Biochemist: The target is dynein assembly factor with WD repeat domains 1, or a portion of it: MDKTCKIWDTAMGKCVGNLRGHDDEILDVVFDFTGQFITLASADSSARVYNAVTHHCICKLDGHAGEILKISFNPQGTKLLTASADKTAKVWDPKSGTCLQTLEGHTDEIFSCAFNYEGDTVITGSKDNTCRIWR

The starting binder is a nanobody: QVQLVQSGGGLVQAGGSLRLSCAASVRLDDGWAAGWYRQAPGKQRELVADINDEGTTFYADSGKGRFTISRDNAKNTVYLQMNRLKPEDTAVYYCHAGLLDDGDLEAWGQGTQVTVSS

The two are predicted to dock like this:
């Protein structure tokens, strides 16, 4: 198991970067729409935001009580959404790592989440066999 | 125990220049990245510029073309040269350093006020 994320140049097929810092398996990875920032979600119950150019870990999204199974940006790149085995989803500021909102209600693990196009509505999918809509 | 001590900053008229310094207790060229952030009143903290252990730099749009980050390895110090300052650059500026191989080893500087008058 590799606790890191590799960055590849697709034209050359070469590894151009390696993002480190997590203590356990990387379960999801996402670029923001500009390609300047990368976020890793981990089995260590945290996510980390990295500068894609310098590889500097900008902030840690810490607060989940279980593995982070899915992570996504809103389309504007101003918010991150995490779905966790702890039965919650969280909305974060990717610049500061501040948790802005905790979405509680599911009775089992949340394995999928997304923002709508406007970034004002969230959907979550859970092992509790429901999909919830959050505003 | 990583310590970052900032200096520079202060009051400057629009169009002026300031240089911020951030001295580290660790060897920044040995696996560390360091950068500058700012927080204006009522706003969230934002990245301004960043430099890694290999000297690769990144600039956010707010200061691109006006701000330059650099590092003096002999002094373990990172600088932010800020030119053509505008009133909207008024903020508390913080340096941050993090070990690339261990994300839990990090530190923030104490912050320094930059005020740009019109």

Where do they meet?

Structural biologist: Mainly around the target's loop from Val53 to Cys57. On one side, the binder's CDR2 reaches target Gln36, Phe37 and Asn51; on the other, CDR3 meets target Arg20, Arg48 and Lys60. Numbering is sequential along each chain, with no antibody scheme. All structures and mutation effects here are computed predictions, not measurements.

Biochemist: Would A33N, in CDR1, strengthen the predicted grip?

Structural biologist: No, it is predicted to weaken it drastically. Binder Ala33 rests against target His56, and with asparagine the binder cannot be placed reliably. There may be no room for a larger, polar group.

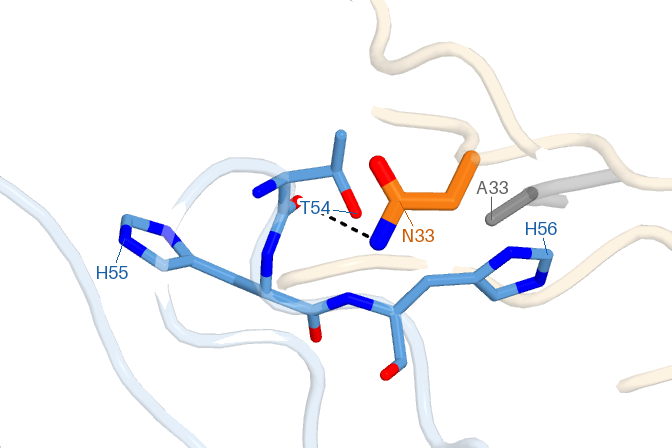
A33N near target Thr54, His55 and His56, with the old side chain gray, the new one orange and target residues blue. In every panel, a dashed line is a polar contact in that particular model; the text goes by what most predictions agree on, which may be fewer bonds.

Biochemist: Is F58W, in CDR2, an improvement over the baseline?

Structural biologist: Yes, a predicted improvement, and it becomes the baseline. Phenylalanine lies against target Gln36, Phe37, Asn51 and Val53. Tryptophan keeps that footprint and adds a hydrogen bond to Gln36, plausibly through its ring NH. Binder Asp50 also gains one to target Asn51.

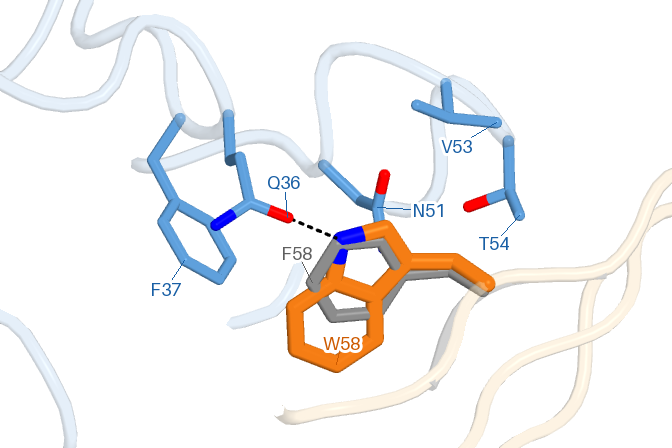
F58W beside target Gln36, Phe37, Asn51, Val53 and Thr54.

Biochemist: Rate D50T, I51L and W58T together, all in CDR2: positive, negative or null for predicted affinity?

Structural biologist: Strongly negative, most likely, with no trustworthy placement. The mutant gives up the Asp50 carboxylate, which hydrogen-bonds to target Asn51, Thr54 and His56, and the broad ring of Trp58. Binder Ile51 only grazes the target. Short threonines probably replace neither anchor, but the blame cannot be divided.

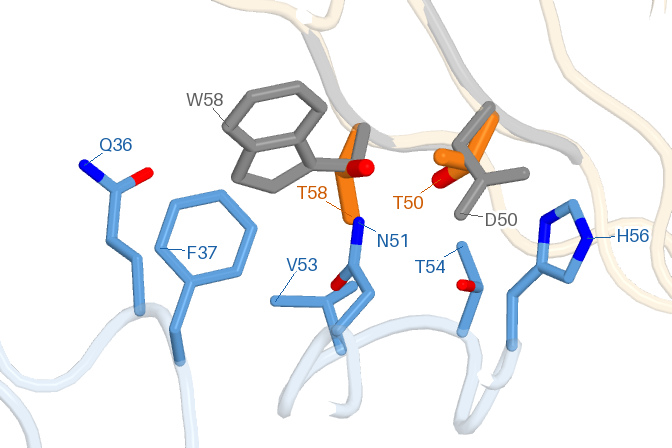
D50T and W58T laid onto the baseline's pose, with target Gln36, Phe37, Asn51, Val53, Thr54 and His56.

Biochemist: What verdict would you give H96R, in CDR3?

Structural biologist: Neutral; predicted binding is flat. Like histidine, arginine touches and hydrogen-bonds to target His56, and it reaches farther, to Ile58 and the Cys57 backbone. However, hydrogen bonds from binder Arg45 to the target's Ser96 backbone and from binder Asp50 to target Asn51 disappear, perhaps cancelling the gain.

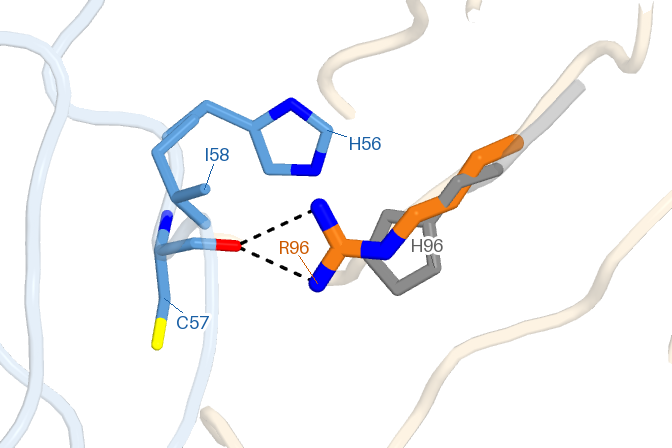
H96R beside target His56, Cys57 and Ile58.

Biochemist: Does binding survive L100Y, in CDR3, intact?

Structural biologist: No, it is expected to weaken. Leucine sits against target His55. Tyrosine keeps that contact and adds a hydrogen bond to the target's Thr54 backbone, so the contacts don't explain the loss.

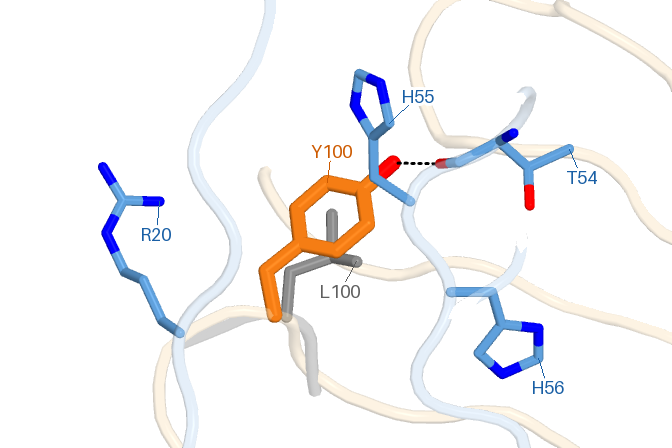
L100Y with target Arg20, Thr54, His55 and His56.

Biochemist: Would A34I, in CDR1, tighten the grip?

Structural biologist: No, modelled binding stays roughly where it was. Both alanine and isoleucine only brush target His56, so the extra hydrophobic bulk seems to offer the interface little.

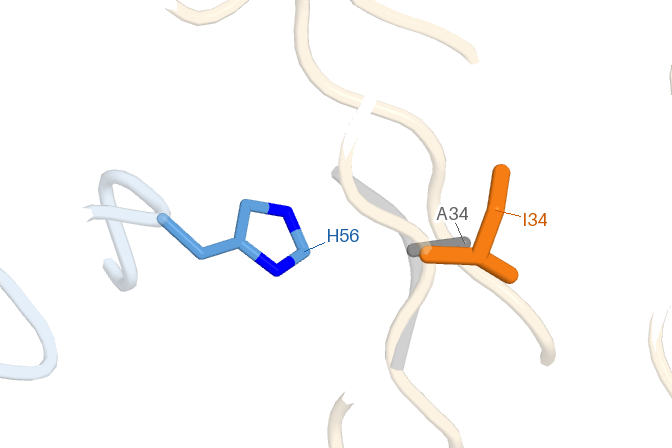
A34I near target His56.

Biochemist: Is A34V combined with H96R and L99D, in CDR3, better than the baseline?

Structural biologist: Yes, it is predicted to be, and all three carry forward. Arg96 again reaches target His56, Cys57 and Ile58, and the backbone of binder Gly98 now hydrogen-bonds to His56. Val34 remains marginal, and binder position 99 has no lasting target contact before or after. Binder Arg45 loses its bond to target Ser96, and binder Asp101 its packing against target Arg20. H96R alone was neutral, so no single mutation earns the credit.

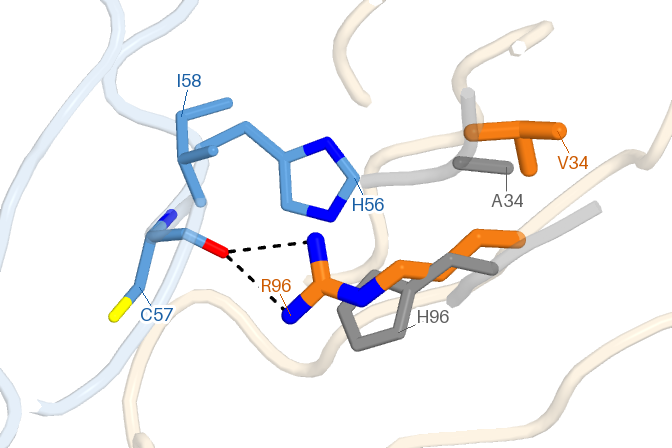
H96R and A34V with target His56, Cys57 and Ile58.

Biochemist: How do you rate T56E and W58Y, in CDR2, together with the reversion R96H?

Structural biologist: Negative for predicted affinity. Binder Thr56 and Trp58 both lean on target Val53; glutamate merely skims it, and tyrosine loses it while still hydrogen-bonding to target Gln36. His96 gives up target Cys57 and Ile58, and the Gly98 backbone bond goes too. Uncovering the greasy valine may matter, but these effects are entangled.

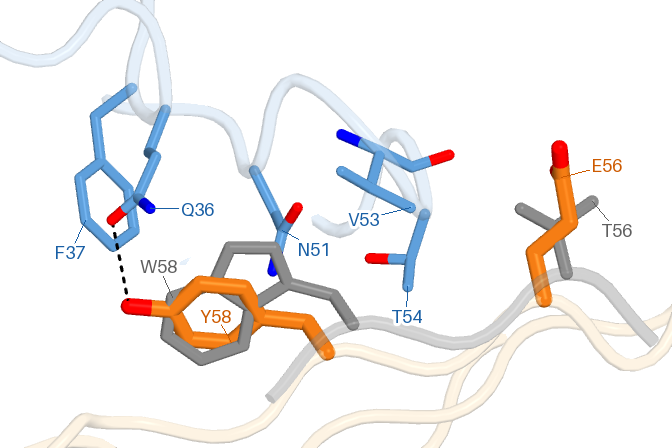
W58Y and T56E with target Gln36, Phe37, Asn51, Val53 and Thr54.

Biochemist: And your verdict on W58F alone?

Structural biologist: Neutral; computed binding hardly moves, and Trp58 stays. Phenylalanine still covers target Gln36, Asn51 and Val53, but loses the Gln36 hydrogen bond and the Phe37 contact. Tryptophan's earlier advantage may therefore depend on the surrounding sequence.

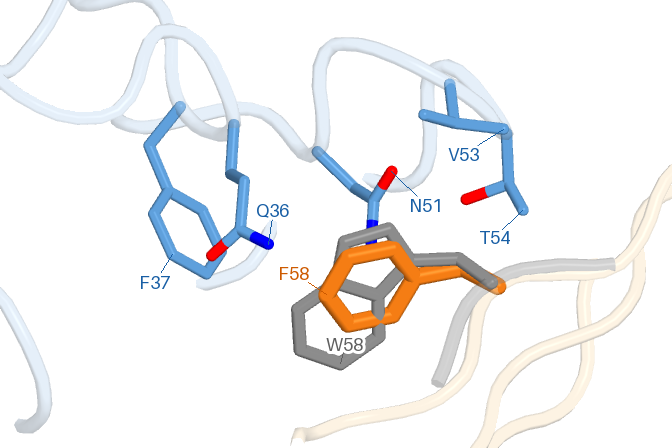
W58F beside target Gln36, Phe37, Asn51, Val53 and Thr54.

Biochemist: Does binding hold up under V34Q, I51Y and W58F together?

Structural biologist: No, it weakens in the prediction. Binder positions 34 and 51 stay on the fringe of target His56 and Thr54, respectively, while Phe58 keeps the packing without the hydrogen bond. Since W58F alone was neutral, the other mutations may contribute, perhaps by disturbing the nanobody's own packing.

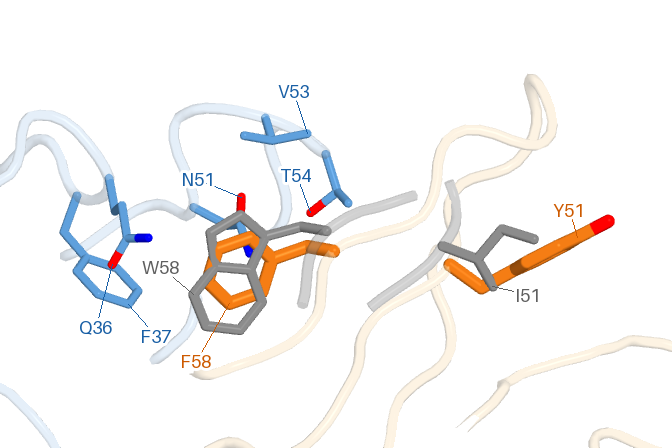
W58F and I51Y with target Gln36, Phe37, Asn51, Val53 and Thr54.

Biochemist: Would A33V and G35R, in CDR1, plus G98A, in CDR3, strengthen the grip?

Structural biologist: No, the predicted grip is far weaker, and no dependable complex emerges. Binder Ala33, Gly35 and Gly98 all border target His56, through packing, a glancing contact and a backbone hydrogen bond. Enlarging them probably crowds that histidine, though no one mutation can be singled out.

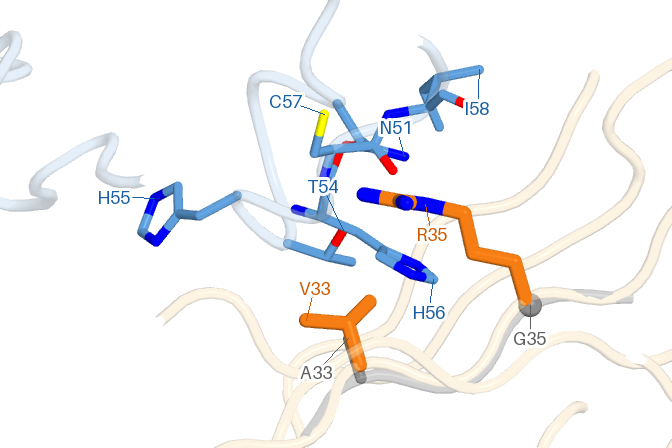
G35R and A33V laid onto the baseline's pose, with target Asn51, Thr54, His55, His56, Cys57 and Ile58.

Biochemist: Is N52Y, in CDR2, an improvement?

Structural biologist: No, it is a large predicted step backward. Binder Asn52 nestles against target Thr54 and hydrogen-bonds to its backbone. With tyrosine, the binder's position becomes uncertain; the long ring probably cannot reproduce that close polar fit.

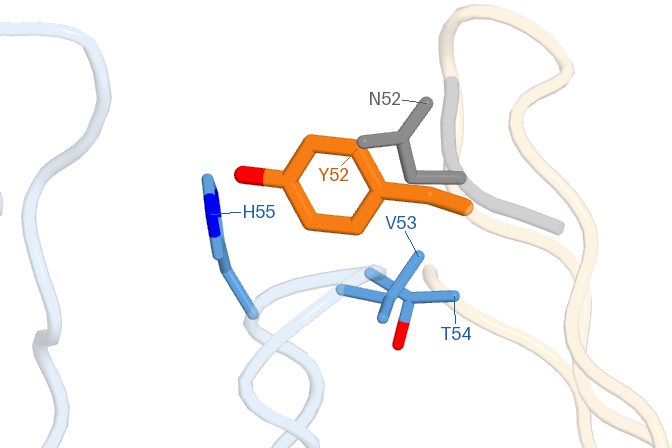
N52Y near target Val53, Thr54 and His55.

Biochemist: Is Y59F, in CDR2, positive, negative or null?

Structural biologist: Null for predicted affinity. Binder Tyr59 scarcely reaches target Gln36, and phenylalanine makes no persistent contact, so the hydroxyl appears dispensable.

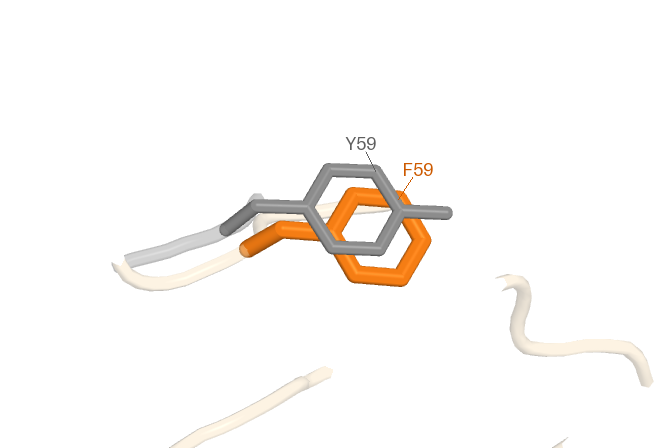
Y59F, with no target residue close enough to be drawn.

Biochemist: What is the verdict on G103D, in CDR3?

Structural biologist: Unfavourable; predicted binding goes down. Glycine hydrogen-bonds to target Arg48 through its backbone. Aspartate instead forms a salt bridge with Arg48, hydrogen-bonds to target Tyr50 and touches target Gly21 and Cys57. Elsewhere, binder Leu47 gains target Ile58, but binder Gln44 loses its bond to target Asp93, and Trp58 its packing against target Gln36. Those losses, or the cost of stripping water from a carboxylate, may outweigh the gains.

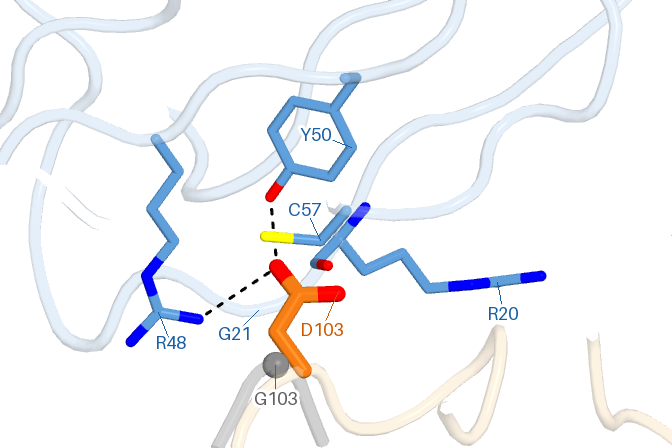
G103D among target Arg20, Gly21, Arg48, Tyr50 and Cys57.

Biochemist: Does binding survive G103P intact?

Structural biologist: Yes, it is predicted to improve, making this mutant the baseline. The backbone bond to target Arg48 gives way to proline's packing against target Arg20, Gly21, Arg48 and Cys57, although binder Asp104 loses its salt bridge to target Lys60. The compact, uncharged ring may fill this spot more cheaply than aspartate, and may also stiffen CDR3.

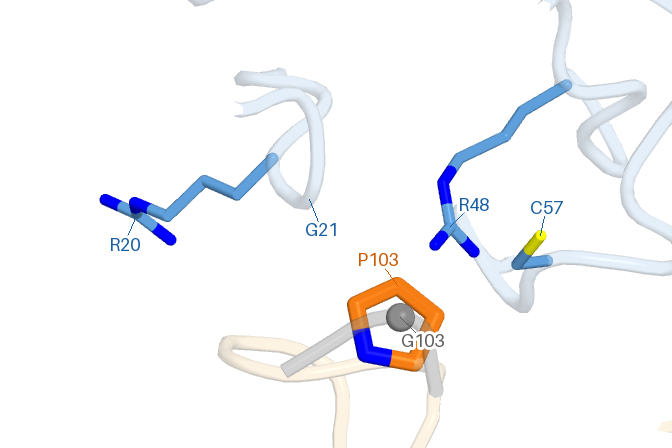
G103P among target Arg20, Gly21, Arg48 and Cys57.

Biochemist: Would L100W, in CDR3, strengthen the grip?

Structural biologist: No, it weakens the modelled grip sharply. Leucine's snug contact with target His55 becomes glancing contact with His55, Asn18 and Arg20, and binder Arg96 stops packing against target His56. Given the tyrosine result, bulky aromatics seem to fit poorly here.

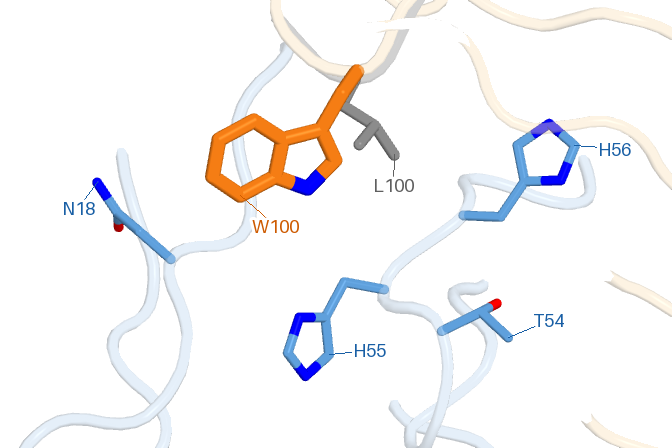
L100W with target Asn18, Thr54, His55 and His56.

Biochemist: Which design comes out best overall?

Structural biologist: The one carrying A34V, F58W, H96R, L99D and G103P: QVQLVQSGGGLVQAGGSLRLSCAASVRLDDGWAVGWYRQAPGKQRELVADINDEGTTWYADSGKGRFTISRDNAKNTVYLQMNRLKPEDTAVYYCRAGDLDDPDLEAWGQGTQVTVSS

It is predicted to bind far better than the starting nanobody, with moderate confidence in the interface.

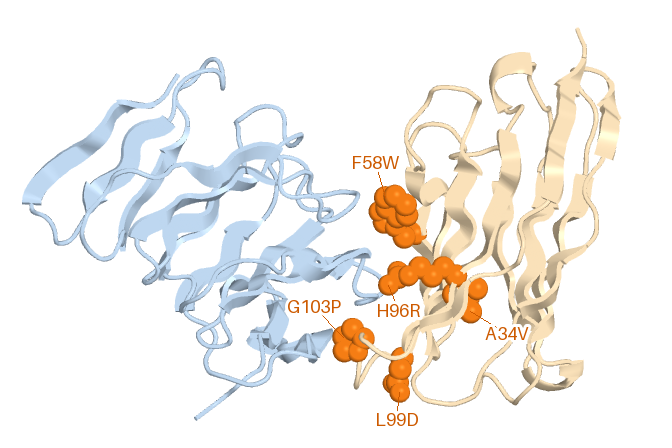
The final complex, with the target pale blue, the binder pale orange and side chains that differ from the start as orange spheres.

Biochemist: So what does this target want from a binder?

Structural biologist: The predictions favor a close fit around its Thr54, His55 and His56. On the binder, that means small Ala33 and Gly98, polar Asp50 and Asn52 for hydrogen bonds, and aliphatic Leu100. Arg96 extends the contact to target Cys57, though it helps only as part of a combination, if at all.

On one flank, they favor an aromatic at binder position 58 over the target's Gln36, Phe37, Asn51 and Val53: tryptophan, or phenylalanine in some backgrounds. On the other, they favor proline at binder position 103, with binder Asp101 and Asp104 pairing with target Arg20 and Arg48.

They disfavor extra bulk around target His56, tyrosine at binder position 52, large aromatics at 100 and aspartate at 103, even when a mutation brings a new hydrogen bond or salt bridge.